Engineer: The target is a bacterial HTH-like domain-containing protein: MTINELGTALGNLYHNAQEGEAVAMIHLFGIKYAKEIKEGRYNKKEIAKAAKMPESYGTEISKGVKLAQYVTVKEKIR

The starting antibody Fv, numbered sequentially along each chain, is: VH: QVQLQETGGGLVQPGASMKLSCKASGFTYTVGSMYWVRQRPGQGLEWVAWIYLSNGNTDYNDKVKGRATITRDTSSNTAYLQMSSLTSEDTAVYYCARSEGFEAYWGQGTTVTVSS VL: DIVLTQTPLTLPVSPGQRATISCRASQSLDFDDDENFQWYQQKPGQPPKLLVYWGSVLASGVPARFSGSGSGTDFTLTIHPVEPEDFATYFCQQDVQFPFTFGGGTKLEIK

Predicted structure:
Amino acid sequence: MTINELGTALGNLYHNAQEGEAVAMIHLFGIKYAKEIKEGRYNKKEIAKAAKMPESYGTEISKGVKLAQYVTVKEKIR
Amino acid sequence: QVQLQETGGGLVQPGASMKLSCKASGFTYTVGSMYWVRQRPGQGLEWVAWIYLSNGNTDYNDKVKGRATITRDTSSNTAYLQMSSLTSEDTAVYYCARSEGFEAYWGQGTTVTVSS
Amino acid sequence: DIVLTQTPLTLPVSPGQRATISCRASQSLDFDDDENFQWYQQKPGQPPKLLVYWGSVLASGVPARFSGSGSGTDFTLTIHPVEPEDFATYFCQQDVQFPFTFGGGTKLEIK
């Protein structure tokens, strides 16, 4: 995946989040794409920028990536 | 069970080229990286090259940059390392490694000896 | 390049004792809120084996007697109690930036 594809995936989760769930969707993104982010060596701040979000949300992506060692994402029906 | 097998080592003359292969077997990968790491006799570990399997992005140790090329064949889960202008400093056991998220796999290594 | 300095170079211990191995980085390994730091074990004639990633997380199948700690520039591997199969060489490694680099190694020897 490219950084723009990752940014699109993040943006879709964040901007379509239900009220009060926006940060949780950033964490969900980090869990879902943890392997891609780690192995592709993507800068998480640059992913946030590609999603048209403040780069400070790179910290929330990192929290999701770390959670991926403990949890997996359920199949999501949208 | 994941296995990595390096081939292509052996005795080479100074100034010659080599091509090493690293074939992965044992399961289907969805994302990951392949690495070449070498170890000179009685010495520590030295990273040589990296390739990201999804898009083919690469990077190299400065000691081999310009004379090394890492490539991949995604259909066979095989990575290659080609190096030219070999010197005695390139004599080492060459390991391939695969990283896939939180898992890391290493081959048994192939020995390259550059005789002077 | 990031230089990793391991101490000690050789560590004699008896089985049952605690072994402590240190690794100091020439610059912080904290990047994007991750610790980009691993420990590897290598026995003669074998490839390296991942023990710890992200500074402190045990790799799959690694016994709980191994423990990684530290952040930033200072990292520690602790083995307690040392078992006979633990006598090997240990390498620290950073993957925060290219080129990836390894420490010089610490040989854990029977006392």

Analyst: Every structure and binding effect here is computed rather than measured.

Engineer: Which direction does binding move with VH Gly101→Arg?

Analyst: Downward, by prediction. This CDR-H3 glycine hydrogen-bonds through its backbone to target Lys38 and Glu39. With arginine, no reliable pose emerges. A long cationic side chain may sit poorly near target Lys35 and Lys38.

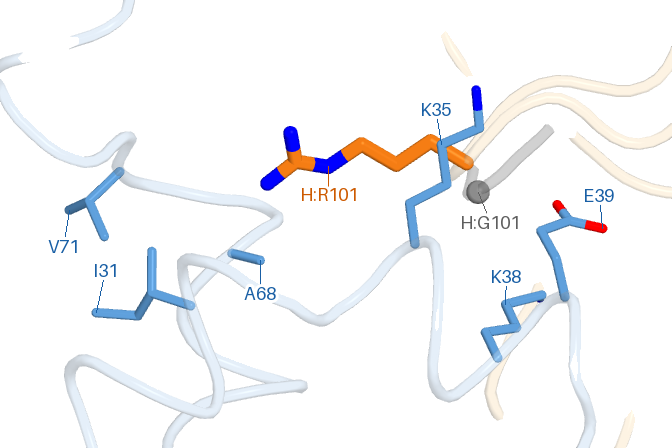
VH Gly101→Arg, with the old side chain gray, the new one orange and target residues, including Lys35, Lys38 and Glu39, blue. These views use one predicted model apiece and draw its polar contacts as dashes; the text counts only contacts that most of the models share.

Engineer: In what direction, if any, would VH Gly101→Arg + VH Phe102→Leu move binding?

Analyst: Downward again in the prediction. VH Phe102 originally rests against target Ala68 and Gln69. The pose is too uncertain to show what leucine does, but it fails to rescue the arginine.

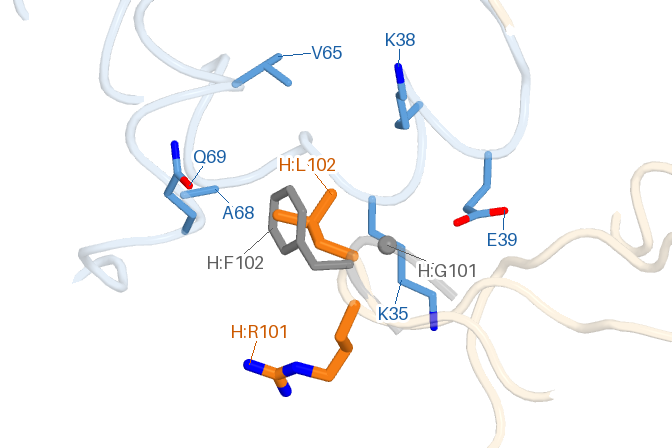
VH Gly101→Arg + VH Phe102→Leu, with target Lys38, Glu39, Ala68 and Gln69.

Engineer: Could VL Phe98→Trp boost affinity for the target?

Analyst: No, it is predicted to reduce binding sharply. The CDR-L3 phenylalanine lies against target Arg41, and the tryptophan variant cannot be placed with confidence. The larger ring may not fit there.

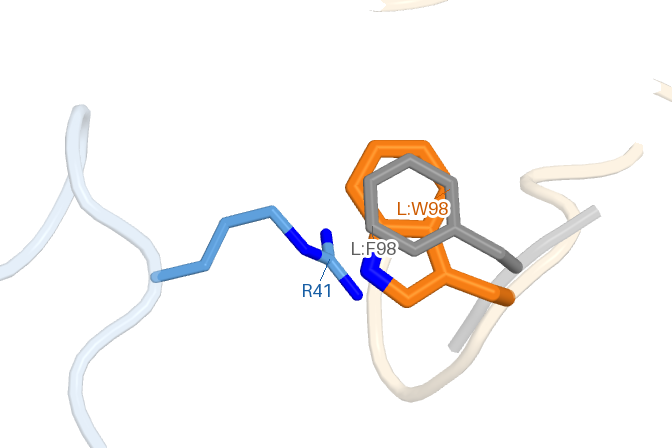
VL Phe98→Trp, with target Arg41.

Engineer: Predict the outcome of VH Gly101→Leu on complex formation.

Analyst: Complex formation is predicted to be favoured, and this becomes the current lead. Leucine keeps the backbone hydrogen bond to target Glu39, loses the one to Lys38, and packs against Ala34, Lys35 and Lys38. It probably suits the hydrocarbon stems of those lysines without bringing arginine's positive charge.

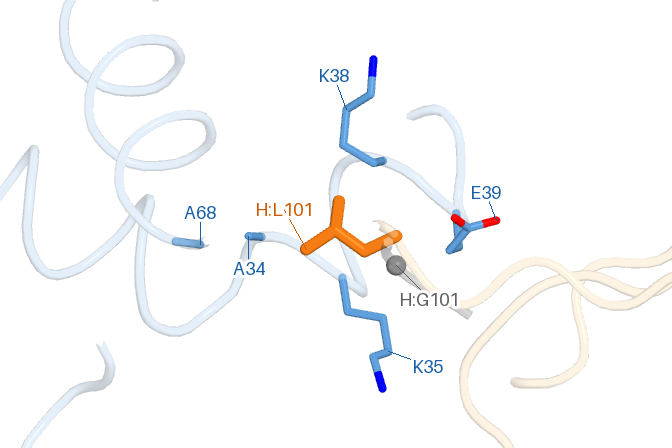
VH Gly101→Leu, with target Ala34, Lys35, Lys38 and Glu39.

Engineer: Which direction does binding move with VH Gly32→Ala?

Analyst: Upward, as computed, so alanine joins the current lead. Both residues at this CDR-H1 position only graze target Glu39, so contacts don't explain the gain. Alanine may steady the loop by restricting its backbone.

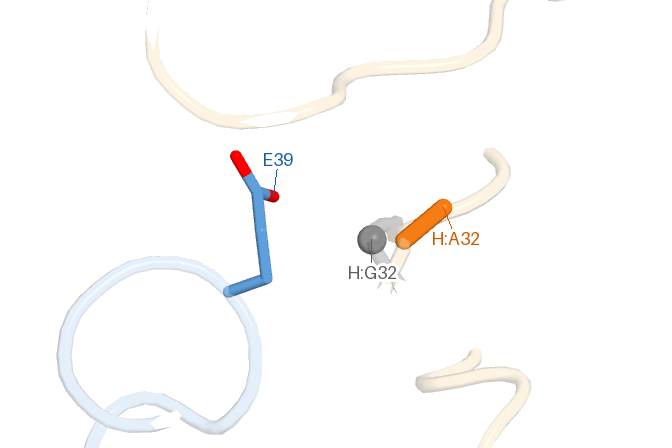
VH Gly32→Ala, with target Glu39.

Engineer: In what direction, if any, would VH Val31→Ile move binding?

Analyst: Predicted binding stays put, and valine remains. Both side chains lean on target Lys35 and Glu36 from CDR-H1, and the extra carbon finds no new partner.

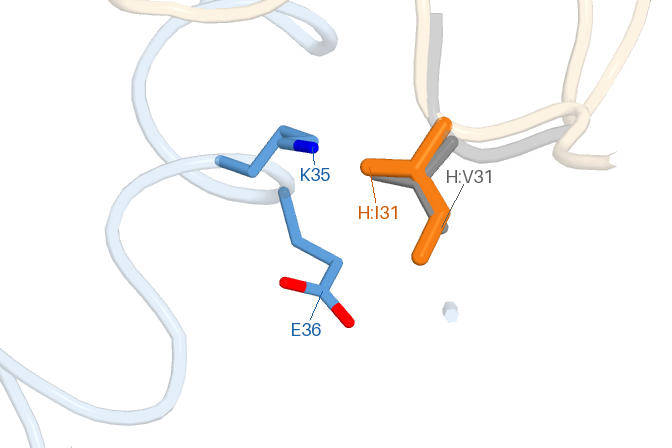
VH Val31→Ile, with target Lys35 and Glu36.

Engineer: Could VL Asp32→Asn boost affinity?

Analyst: No, binding is expected to stay level, so the current lead stands. The CDR-L1 aspartate packs against target Lys44, forms a salt bridge with it and hydrogen-bonds to its backbone. Asparagine merely brushes target Lys63 and Lys66. The contacts don't explain why that loss is tolerated.

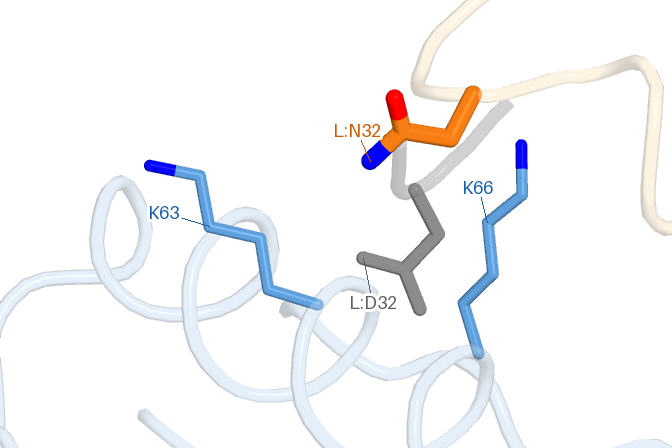
VL Asp32→Asn, with the old binder overlaid on the new pose beside target Lys63 and Lys66.

Engineer: Predict the outcome of VL Asp30→Phe on complex formation.

Analyst: It is predicted to be favoured, and the replacement is kept. Neither residue at this CDR-L1 position holds a lasting target contact, so the effect may be indirect. VH Leu101 gains a backbone hydrogen bond to target Lys38, VL Asp32 gains one to target Lys44, and VL Asp33 settles against target Ser62. Meanwhile, VH Tyr29 loses its packing with target Lys35, VL Asp34 its hydrogen bond to target Ser62, and VL Asp95 its salt bridge with target Arg41.

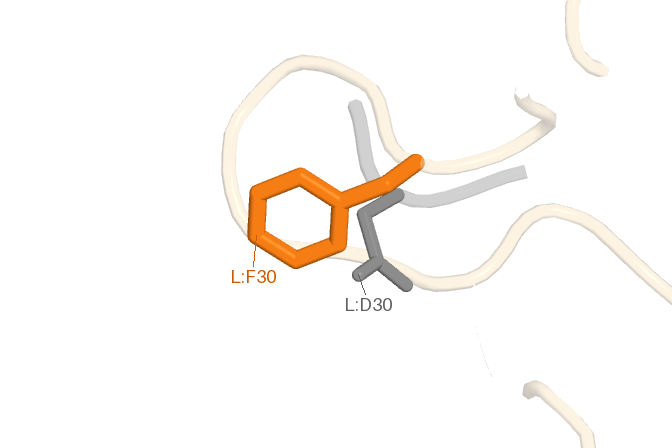
VL Asp30→Phe, with no target residue near enough to draw.

Engineer: Which direction does binding move with VL Asp95→Glu?

Analyst: Nowhere; the prediction is flat, and aspartate stays. Either CDR-L3 residue hydrogen-bonds to target Arg41 through its own backbone, which may be why side-chain length matters little. VL Asp33 trades packing for a backbone hydrogen bond at target Ser62, and VL Asp34 regains its bond there.

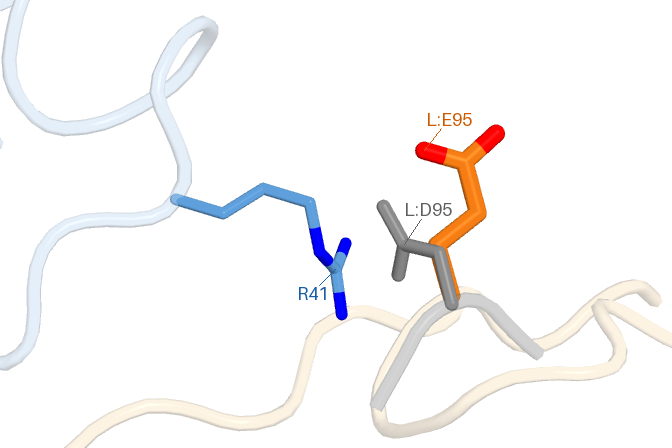
VL Asp95→Glu, with target Arg41.

Engineer: In what direction, if any, would VH Phe102→Ile move binding?

Analyst: In no direction, as modelled, so phenylalanine remains. Isoleucine keeps the contact with target Gln69 but not Ala68. At target Lys38, a salt bridge from VL Asp95 appears while the backbone bond from VH Leu101 disappears, and these changes may offset each other.

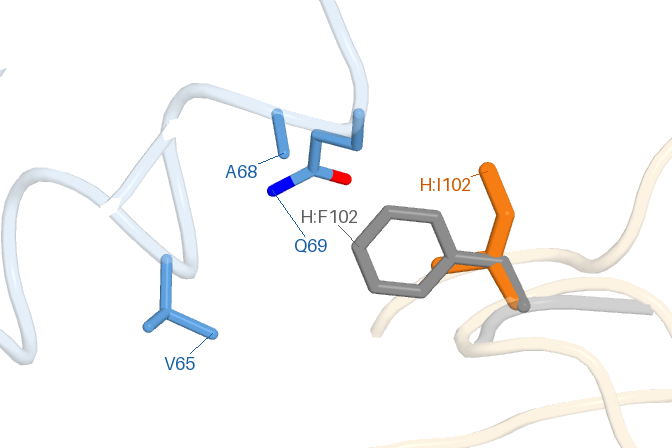
VH Phe102→Ile, with target Val65, Ala68 and Gln69.

Engineer: Could VH Val31→Ile boost affinity now that the current lead carries VL Phe30?

Analyst: No, computed binding stays level in this trial too, and valine is retained. Isoleucine again covers the same target residues, Lys35 and Glu36.

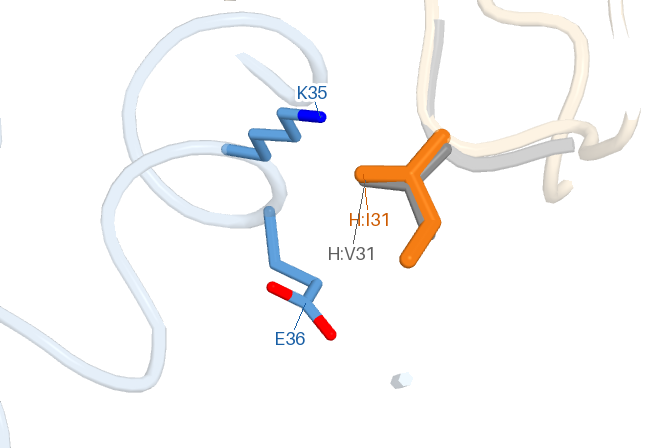
VH Val31→Ile, with target Lys35 and Glu36.

Engineer: Predict the outcome of VH Tyr29→Phe on complex formation.

Analyst: It is predicted to be unaffected, so tyrosine stays. This CDR-H1 residue now only skims target Lys35, and phenylalanine makes no persistent contact. The hydroxyl appears to contribute little.

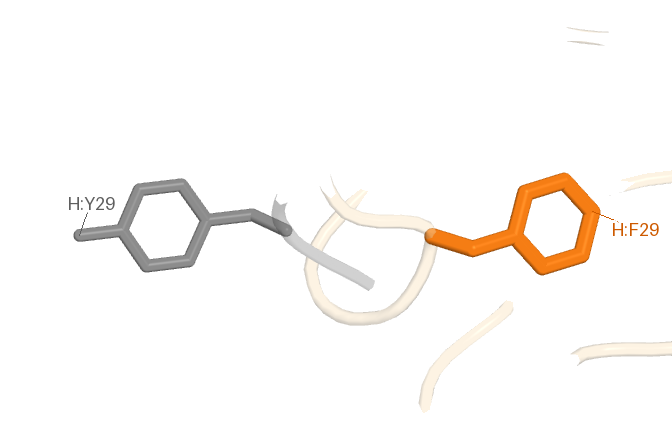
VH Tyr29→Phe, with the old binder overlaid on the new pose and no target residue near enough to draw.

Engineer: Which direction does binding move with VH Ala32→Gly + VL Val57→Ile?

Analyst: Steeply downward, by prediction, and neither is kept. Glycine gains a backbone hydrogen bond to target Glu39, and the CDR-L2 isoleucine packs against target Gln69, which valine hardly reaches. Despite further gains at target Lys38 and Ser62, VH Val31 loses target Lys35 and Glu36, and VH Leu101 loses Lys35. A looser CDR-H1 would fit alanine's earlier benefit, but this trial doesn't separate the replacements.

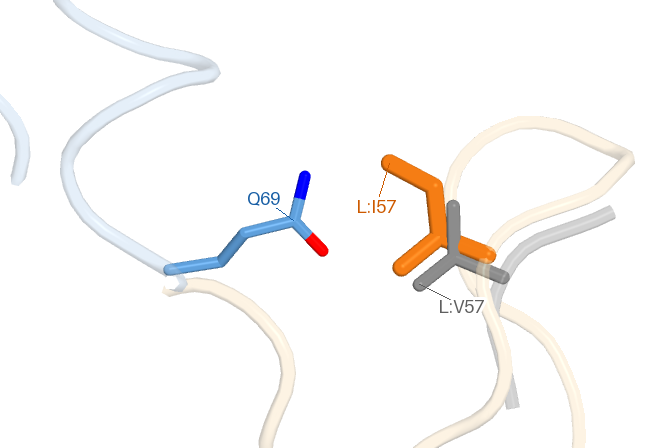
VL Val57→Ile, with target Gln69.

Engineer: In what direction, if any, would VH Ser33→Ala move binding?

Analyst: Modelled binding stays put, and serine remains. This CDR-H1 serine hydrogen-bonds to both the side chain and backbone of target Glu39, while alanine scarcely meets it. Those bonds seem dispensable, perhaps because they only repay the cost of shedding water.

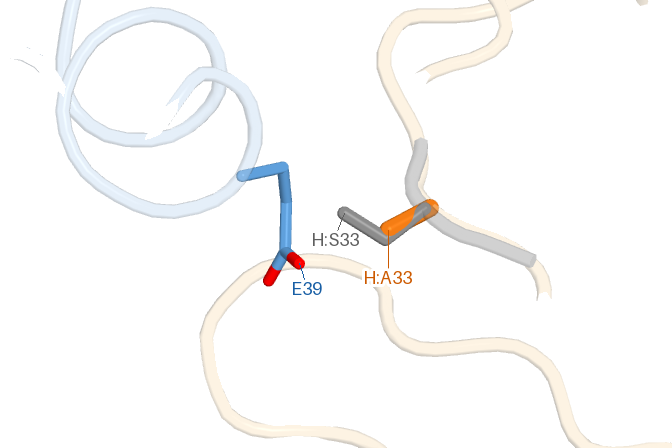
VH Ser33→Ala, with target Glu39.

Engineer: Could VH Ser33→Gln + VL Asp32→Asn boost affinity?

Analyst: Yes, the pair is predicted to boost binding, and both enter the current lead. Glutamine gives up the bond to target Glu39's backbone, keeps one to its side chain, and packs against Glu39 and Arg41. Asparagine loses the salt bridge with target Lys44, but keeps the packing with Asn43 and Lys44 and the hydrogen bonds to Lys44, adding one to the backbone of target Tyr42. Asparagine alone is neutral in an earlier design and glutamine is never tried alone, so the credit belongs to the pair.

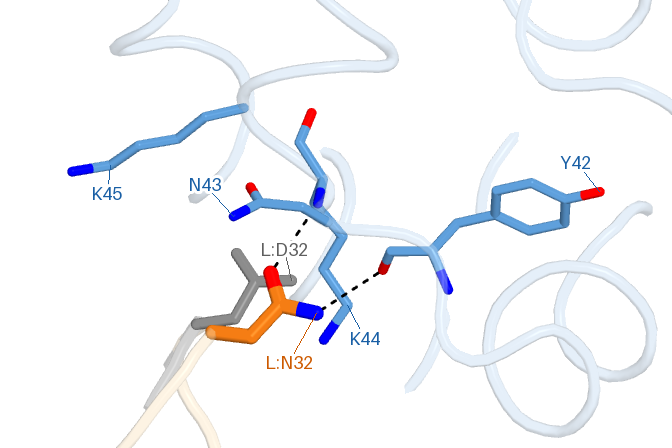
VL Asp32→Asn, with target Tyr42, Asn43, Lys44 and Lys45.

Engineer: Predict the outcome of VH Leu101→Asn on complex formation.

Analyst: It is predicted to be strongly disfavoured, so leucine stays. Its packing against target Ala34, Lys35 and Lys38 and its backbone bonds to Lys38 and Glu39 give way to faint contact with Lys35 and Glu39. VL also loses contacts at target Thr59 and Gln69, though it regains a salt bridge with Arg41. Asparagine is close to leucine in size but polar, suggesting that this patch needs nonpolar surface.

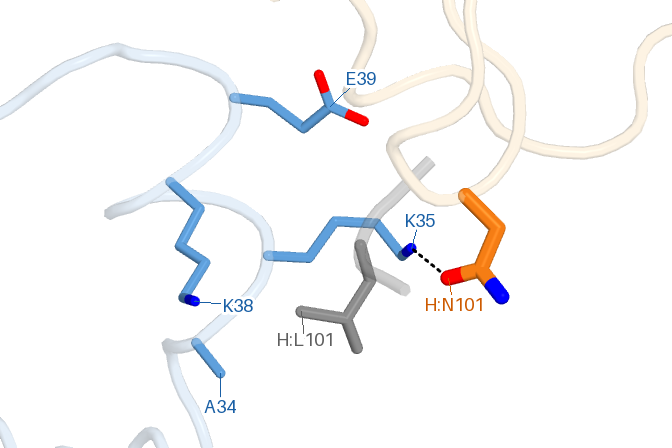
VH Leu101→Asn, with target Ala34, Lys35, Lys38 and Glu39.

Engineer: Which design is best overall?

Analyst: The one carrying VH Gly32→Ala + VH Ser33→Gln + VH Gly101→Leu + VL Asp30→Phe + VL Asp32→Asn. It is predicted to bind far better than the start, with a confidently modelled interface: VH: QVQLQETGGGLVQPGASMKLSCKASGFTYTVAQMYWVRQRPGQGLEWVAWIYLSNGNTDYNDKVKGRATITRDTSSNTAYLQMSSLTSEDTAVYYCARSELFEAYWGQGTTVTVSS VL: DIVLTQTPLTLPVSPGQRATISCRASQSLFFNDDENFQWYQQKPGQPPKLLVYWGSVLASGVPARFSGSGSGTDFTLTIHPVEPEDFATYFCQQDVQFPFTFGGGTKLEIK

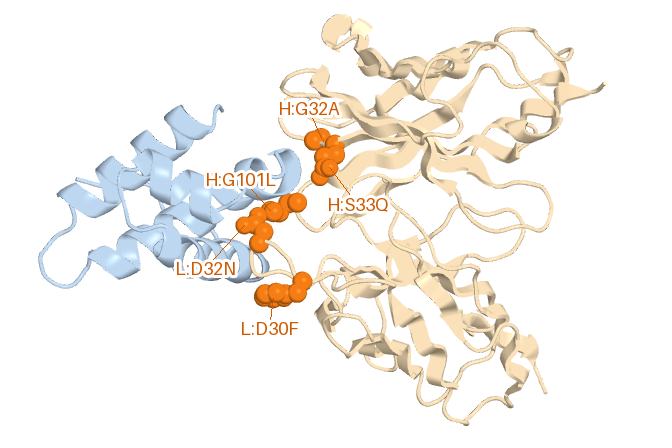
The whole final complex, with the target pale blue, the binder pale orange and side chains that differ from the start as orange spheres.

Engineer: What does this target want from a binder?

Analyst: The predictions favour a nonpolar leucine at VH 101, against the target helix bearing Ala34, Lys35 and Lys38. Target Glu39 takes hydrogen bonds from VH Gln33 and Ser99, while target Arg41 sits among the aromatic rings of VH Trp50, VL Phe98 and VL Phe100. VH Phe102, VL Tyr53 and VL Trp54 cover the target helix around Gln69.

In CDR-L1, the favoured design has VL Asp34 pairing with target Lys44 and Lys66, and VL Asp33 hydrogen-bonding to target Thr59 and Ser62. A neutral amide at VL 32 is favoured together with VH Gln33. VH Ala32 and VL Phe30 help despite little or no direct contact.

The predictions argue against arginine or asparagine at VH 101, tryptophan at VL 98, and glycine at VH 32 combined with isoleucine at VL 57.